Side-chain replacements in a minibinder against a VOC domain-containing protein

A loop proline, set among arginine, phenylalanine and histidine side chains, is the landmark of this site on the target, a VOC domain-containing protein. The binder has 70 residues, arranged as a leading loop and two helices. However plausible they look, the structures and binding effects described here are all computed, and none is measured.

Target sequence: MKIPVKRLDHVQICIPFGAEDEARAFYTDLLGFMEIEKPDSLKANGGLWYQVGDIELHIGVEDRDGYNSKSHPAFEVENIDEVRRYLEENGVPTKDEKPIPGVKRFSFRDPFHNRIEFLSKS

Starting binder: QRNFKYGYTEYTEGQLEFAAEQYSRIAEGLRRLLAKGGLSREERERAEFLAEAFQIFHDAARAQIRRLNQ

Folding the sequences together gives this model.
Amino acid sequence: MKIPVKRLDHVQICIPFGAEDEARAFYTDLLGFMEIEKPDSLKANGGLWYQVGDIELHIGVEDRDGYNSKSHPAFEVENIDEVRRYLEENGVPTKDEKPIPGVKRFSFRDPFHNRIEFLSKS
Amino acid sequence: QRNFKYGYTEYTEGQLEFAAEQYSRIAEGLRRLLAKGGLSREERERAEFLAEAFQIFHDAARAQIRRLNQ
């Protein structure tokens, strides 16, 4: 059988317990991601949910995380050169990734060491 | 509202140093934007708030680093 996947629905990355204010300052206020309400049944777990394009980003809370992992979400963005300059001007260092033909991309880390990639396709 | 003490007690010194450095760089970047001028009133107020918020986050992470080294 081939698993009949329809689409990616959401991704989760994690932050330390009690770091929601710091994550909100970074993801909502600095990056401008649209925060959405969590279901009432999940609010006690902590964390934050975002609508990012046509998927959701879930920021979960855990006592320990995999700070040295290569794992990352990648988001396609418009105006990627302007976005990169915005991040750098606001003190968020960015890193070039290995070239992929027809793709402009870079990565950065949030304060919790999660890796995030932004890309643009030509 | 700061659960950093609880969460930070499970963090290594290296993780705290990384977070503190990131917070400091962001706060400095926002201060440079404020110093250049040209922001709308709303943009200025938001940048002032965020610069202070990231400074507070930095100071909390540094305080925990000092506790770990005692």
């Amino acid at each position: 059988m081939k698993i009949p996947v329809k689409r990616l629905d959401h991704v989760q990355i994690c932050i330390p317990f009690g770091a929601e204010d710091e994550a909100r300052a970074f993801y909502t206020d600095l990056l401008g991601f649209m925060e959405i309400e969590k279901p009432d049944s999940l609010k006690a777990n902590g964390g934050l949910w975002y609508q990012v394009g046509d998927i959701e980003l879930h920021i979960g809370v855990e006592d320990r995380d995999g700070y040295n992992s290569k794992s990352h979400p990648a988001f396609e963005v418009e105006n990627i050169d302007e976005v990169r300059r915005y991040l750098e001007e606001n003190g968020v260092p960015t890193k070039d990734e290995k070239p992929i033909p027809g793709v402009k991309r870079f990565s950065f880390r949030d304060p919790f060491h999660n890796r995030i990639e932004f890309l643009s396709k030509s | 509202q700061r659960n950093f003490k609880y969460g930070y007690t499970e963090y290594t010194e290296g993780q705290l140093e990384f977070a503190a450095e990131q917070y400091s760089r962001i706060a400095e970047g926002l201060r440079r934007l404020l110093a250049k001028g040209g922001l709308s009133r709303e943009e200025r107020e938001r940048a002032e708030f965020l610069a202070e918020a990231f400074q507070i986050f930095h100071d909390a992470a540094r305080a925990q680093i000092r506790r770990l080294n005692q």

Each variant is made from the template, meaning the best design so far, and is compared with it. Replacements are always in the binder.

1. Problem: Binder Q15, in the first helix, rests against target Y67, while binder L50, in the second, lies against target D29. Is Q15->I/L50->R worth synthesizing if the goal is tighter binding? Solution: No, it is predicted to bind far worse. No reliable bound structure emerges, so there are no new contacts to inspect, and the blame cannot be divided between the replacements.

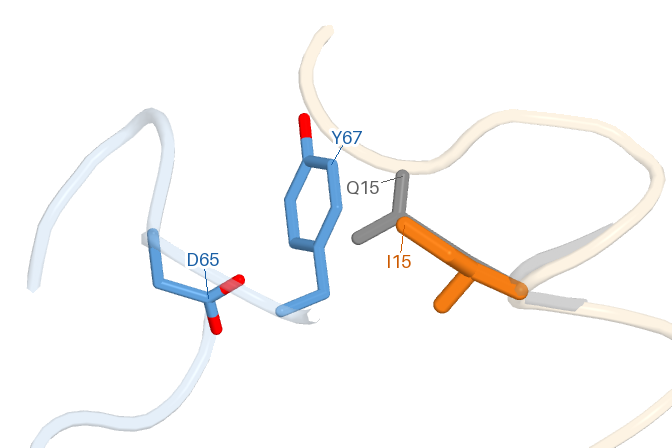
Q15->I laid onto the template's pose near target D65 and Y67, with the old side chain gray, the new one orange and target residues blue. The close-ups each come from a single predicted structure, whose polar contacts are dashed; some don't hold up in repeat predictions, and the text doesn't count them.

2. Problem: Binder F18, in the first helix, sits against the landmark proline, target P111, and its neighbors R109 and H113. How would you describe the impact of F18->K on binding? Solution: Strongly negative, by prediction. The binder can no longer be placed with confidence. Lysine probably fails to replace the ring's broad nonpolar face, and it brings positive charge toward target R109.

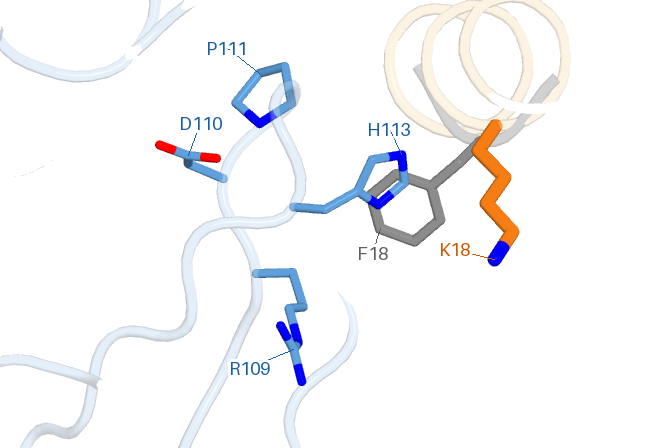
F18->K with target R109, D110, P111 and H113.

3. Problem: Binder A19, in the first helix, only grazes target P111. Should A19->L be expected to keep, gain or lose binding? Solution: It is expected to lose a great deal, and its position on the target becomes uncertain. A light contact need not mean spare room, and leucine may crowd the helix away from the proline loop.

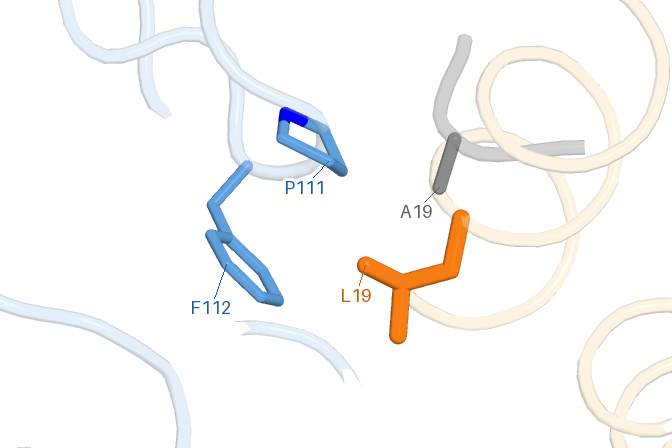
A19->L beside target P111 and F112.

4. Problem: Binder Y6, in the leading loop, leans on target F17, and binder F54, in the second helix, covers target A25. Is Y6->N/F54->W an upgrade? Solution: No, it is a large predicted downgrade, with no dependable bound arrangement. Losing the loop's aromatic ring could hurt, as could enlarging the ring on the helix, but this pair does not separate the effects.

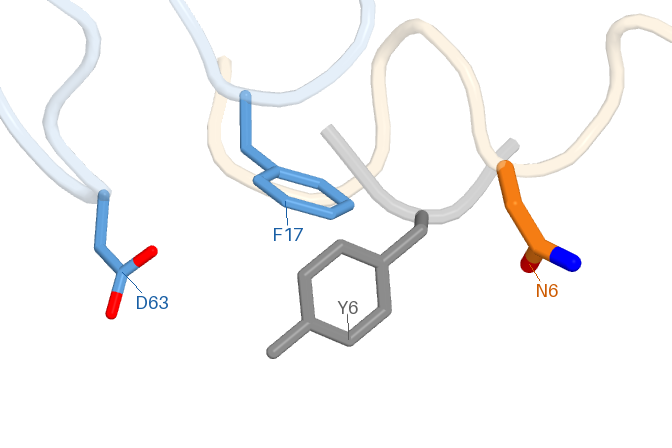
Y6->N overlaid on the template's pose, with target F17 and D63.

5. Problem: Now binder F54 alone changes, giving up its ring over target A25 for a small branched side chain. Is F54->V a stronger or weaker binder than the template? Solution: Much weaker, as modelled, and no convincing complex forms. Valine is nonpolar, but it probably falls short of the target helix and is also a poorer helix former. A surface with a side chain as small as alanine may need a partner of about phenylalanine's size.

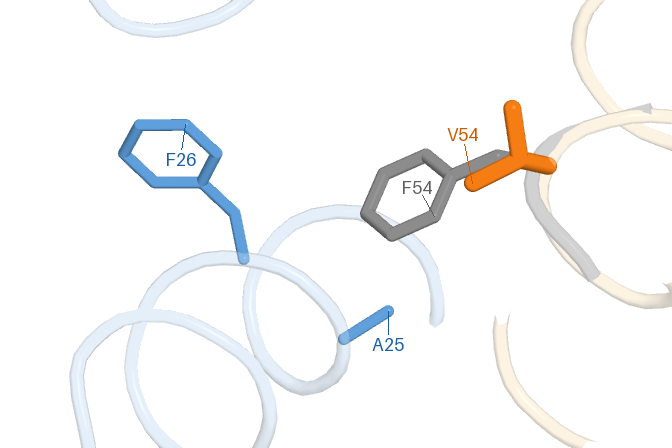
F54->V set onto the template's pose beside target A25 and F26.

6. Problem: Binder R25, in the first helix, lies along target G91. True or false: R25->Y weakens binding. Solution: True, predicted binding falls sharply, and the variant has no trustworthy placement. Glycine leaves the target's loop backbone exposed, and a flexible arginine may follow that surface better than a rigid ring can.

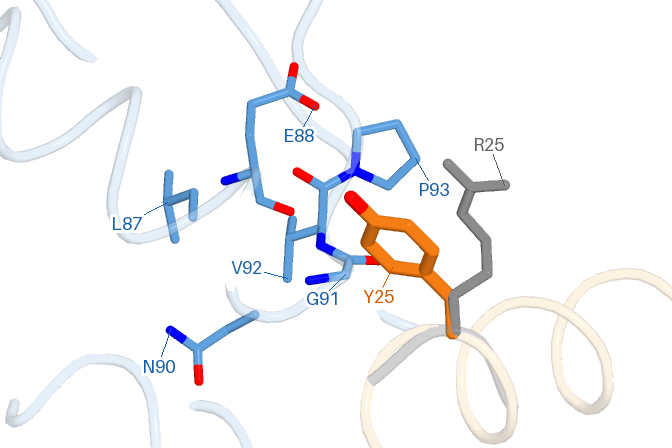
R25->Y superimposed on the template's pose near target N90, G91, V92 and P93.

7. Problem: Binder Q15, the partner of target Y67, now changes by itself. Would Q15->D be worth making for tighter binding? Solution: No, it is expected to bind much worse, and how it would sit is unresolved. Like isoleucine, aspartate lacks glutamine's reach and amide group, which may be what this position needs. Its charge may also be unwelcome near target D65.

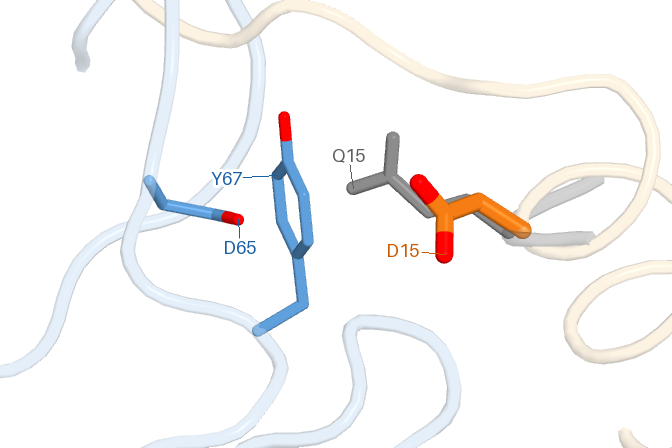
Q15->D laid onto the template's pose, with target D65 and Y67.

8. Problem: Binder Y11, in the leading loop, rests on target P16. What is the impact of Y11->W on binding? Solution: Positive, according to the prediction. Tryptophan keeps target P16, extends to A19 and F112, and hydrogen-bonds to the backbone of target F17. Its larger ring system probably fills the space between these loops more fully, while its ring NH offers a hydrogen-bond donor. This variant becomes the template.

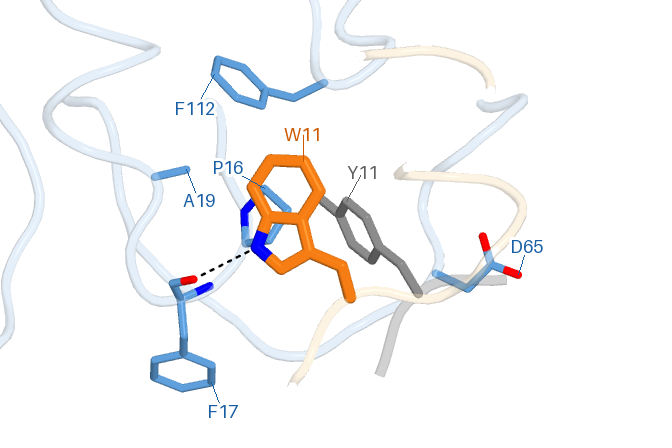
Y11->W among target P16, F17, A19, D65 and F112.

9. Problem: Binder R46, in the second helix, just brushes target D29. Is R46->N expected to keep, gain or lose binding? Solution: The prediction is a heavy loss. Asparagine still brushes target D29. Elsewhere, binder T12 meets target D65 and binder F4 leaves target E22. These contacts do not explain so large a drop, although removing a positive charge near an acidic surface may contribute.

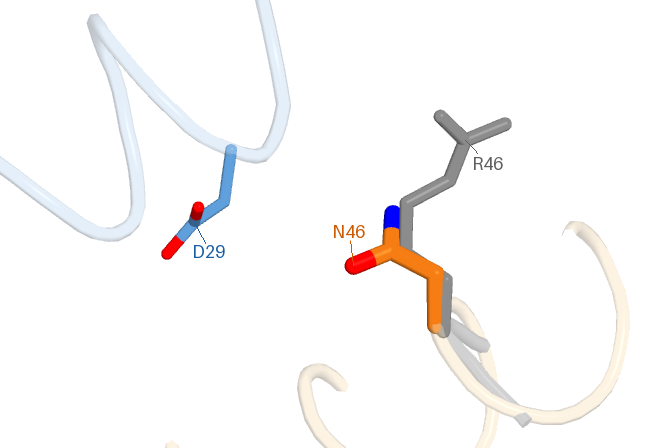
R46->N beside target D29.

10. Problem: In the first helix, binder I26 nestles against target F26, L30 and V92, while the binder's own L30 lightly touches target N90. Is I26->A/L30->K an upgrade? Solution: No, it is computed to be a severe downgrade, without a credible bound structure. Alanine probably leaves the nonpolar patch poorly filled, but lysine arrives with it, so neither can be singled out.

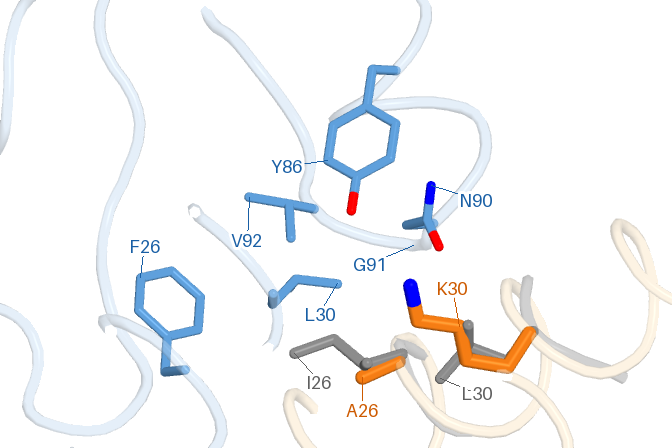
I26->A/L30->K overlaid on the template's pose, with target F26, L30, Y86, N90 and V92.

11. Problem: Binder G7, in the leading loop, and L39, in the loop between the helices, make no lasting contact with the target. Does G7->N/L39->I bind more strongly or more weakly than the template? Solution: More strongly, as predicted. Binder N7 skims target F17 and G18, and binder I39 still has no steady partner. Binder K5 gains a backbone hydrogen bond to target D21, while binder F4, R25 and F57 lose touch with target E22, G91 and A25, respectively. Replacing a flexible glycine may settle the leading loop, though neither replacement is tested alone. Both are carried forward.

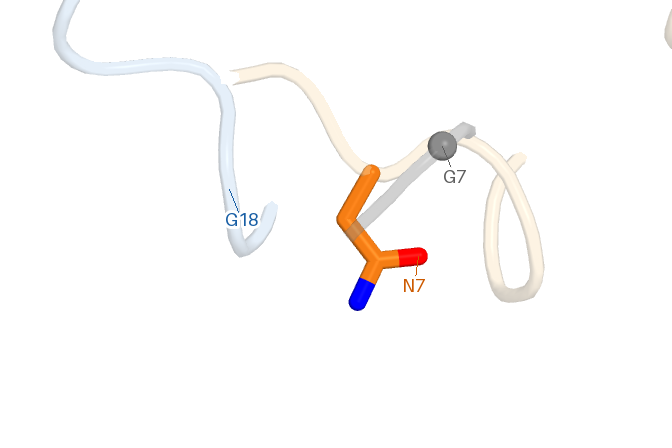
G7->N next to target G18.

12. Problem: Binder K5 hydrogen-bonds through its backbone to target D21, and binder R46 now grazes target D29 and Y86. True or false: K5->N/R46->N makes a weaker binder. Solution: True, it is modelled as weaker. Binder N5 keeps the backbone bond, and binder N46 grazes only target D29. Binder R25 and F57 regain target G91 and A25, while binder L50 loses contact with A25. Variant 9 makes the loss of R46 the natural suspect, but the effect of K5->N is not isolated.

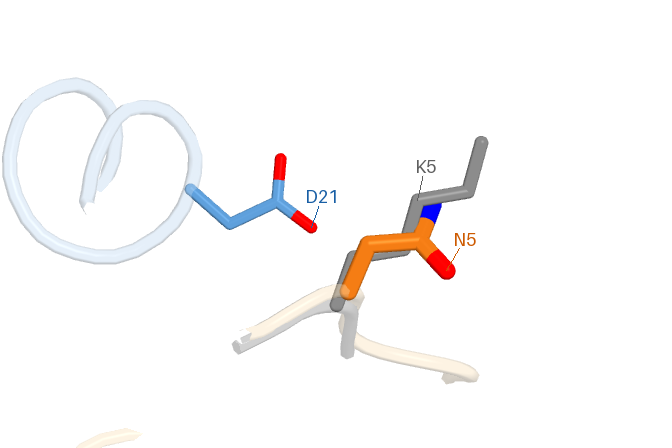
K5->N beside target D21.

13. Problem: Binder E10, in the leading loop, has no steady partner in the template, though in the starting design it lies near target D63. Is E10->R worth synthesizing for tighter binding? Solution: Yes, it is predicted to bind better. Arginine forms a salt bridge with target D63 and lies against target F17. Reversing the charge probably turns repulsion into attraction, with the long side chain also covering the aromatic ring. The template now includes R10.

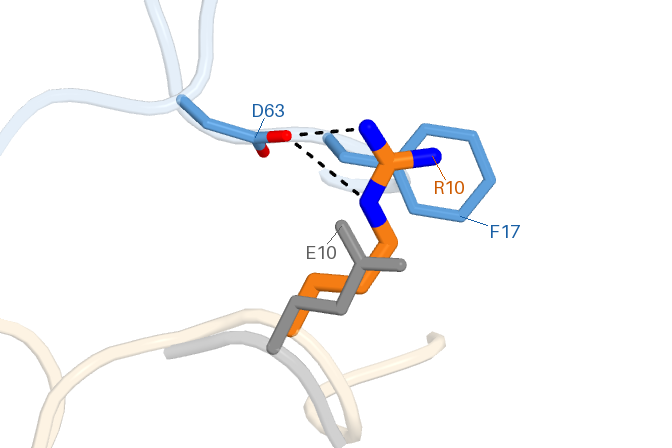
E10->R with target F17 and D63.

14. Problem: Binder Q22, in the first helix, presses against target P111. How does Q22->A affect binding? Solution: Negligibly, as computed. Alanine still meets the proline, which suggests that glutamine's amide adds little here. Binder T12 picks up target D65, binder L30 loses target N90, and binder R46 loses target Y86 and its hydrogen bond to N90. With no clear gain, the template keeps Q22.

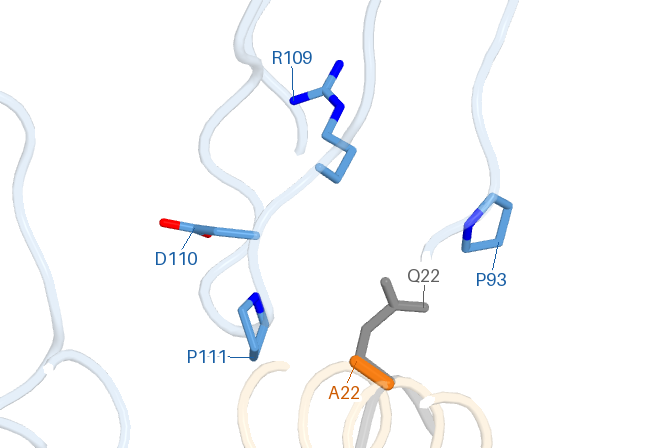
Q22->A near target P93, R109, D110 and P111.

15. Problem: Binder L30, in the first helix, now rests against target N90. Would you expect L30->N to keep, gain or lose binding? Solution: It is expected to gain. Asparagine hydrogen-bonds to target N90, so an amide seems a better match than leucine for this polar partner. Binder N7, R25 and L33 also settle against target F17, G91 and E89, respectively, while binder L50 leaves target A25. This replacement joins the template.

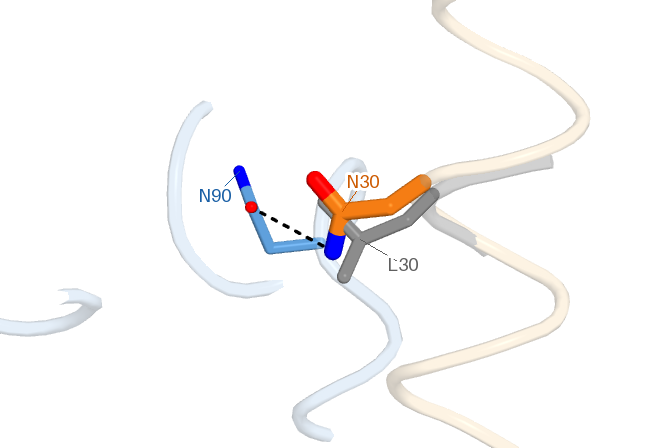
L30->N beside target N90.

16. Problem: Binder W11 contacts target P16, A19 and F112 and hydrogen-bonds to the backbone of target F17. Is W11->L an upgrade? Solution: No, it is a predicted downgrade. Leucine retains only target P16, and binder F57 trades target D21 for A25. Like tyrosine before it, leucine apparently cannot match tryptophan's combination of breadth and a well-placed donor. W11 stays.

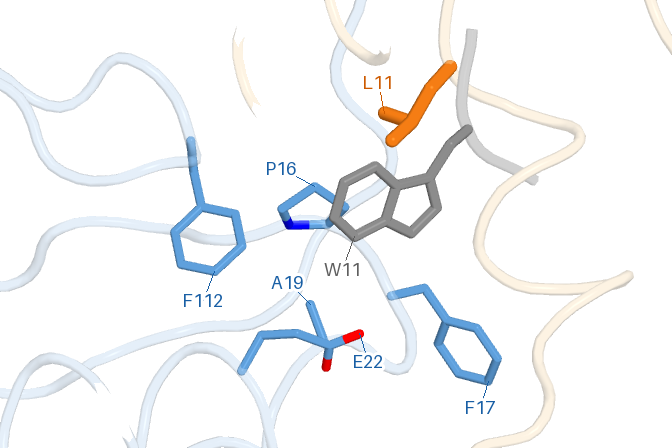
W11->L among target P16, F17, A19, E22 and F112.

The best design overall is variant 15, which carries G7->N/E10->R/Y11->W/L30->N/L39->I. It is predicted to bind far better than the start, and its interface is modelled with confidence.

Final binder: QRNFKYNYTRWTEGQLEFAAEQYSRIAEGNRRLLAKGGISREERERAEFLAEAFQIFHDAARAQIRRLNQ

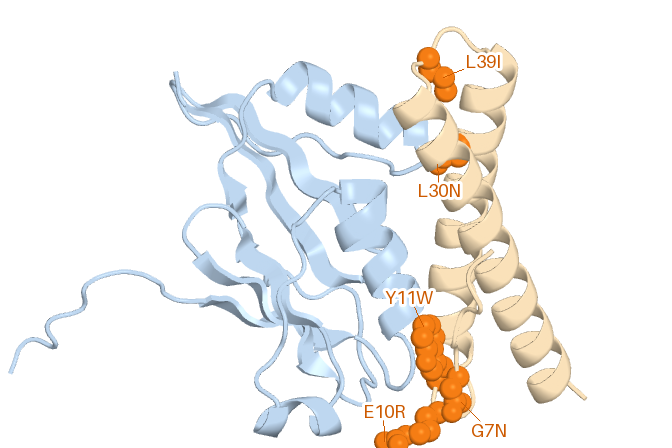
The whole final complex, with the target pale blue, the binder pale orange and side chains that differ from the start as orange spheres.

In the binder's leading loop, the predictions favor tryptophan at 11, spanning target P16, A19 and F112, and arginine at 10, opposite target D63. Asparagine at binder position 7 ends up sharing a backbone hydrogen bond with target G18, but its benefit is seen only together with isoleucine at 39.

Along the helices, they favor phenylalanine at 18 against target P111, a small residue at 19, and phenylalanine at 54 over target A25 and F26. Isoleucine at 26 covers the target's nonpolar patch of F26, L30 and V92, though the evidence for keeping it comes from a paired replacement. Around these nonpolar contacts, the preferred binder side chains are polar: glutamine at 15, which in the final model hydrogen-bonds to the backbone of target R64, asparagine at 30 facing target N90, and arginines at 25 and 46, reaching target G91 and Y86. Binder position 22 tolerates alanine.

The predictions argue against giving up the aromatic rings at binder positions 11, 18 and 54, adding bulk at 19, putting a rigid ring at 25, trading the arginine at 46 for a short neutral side chain, or placing acidic residues near target D63 and D65.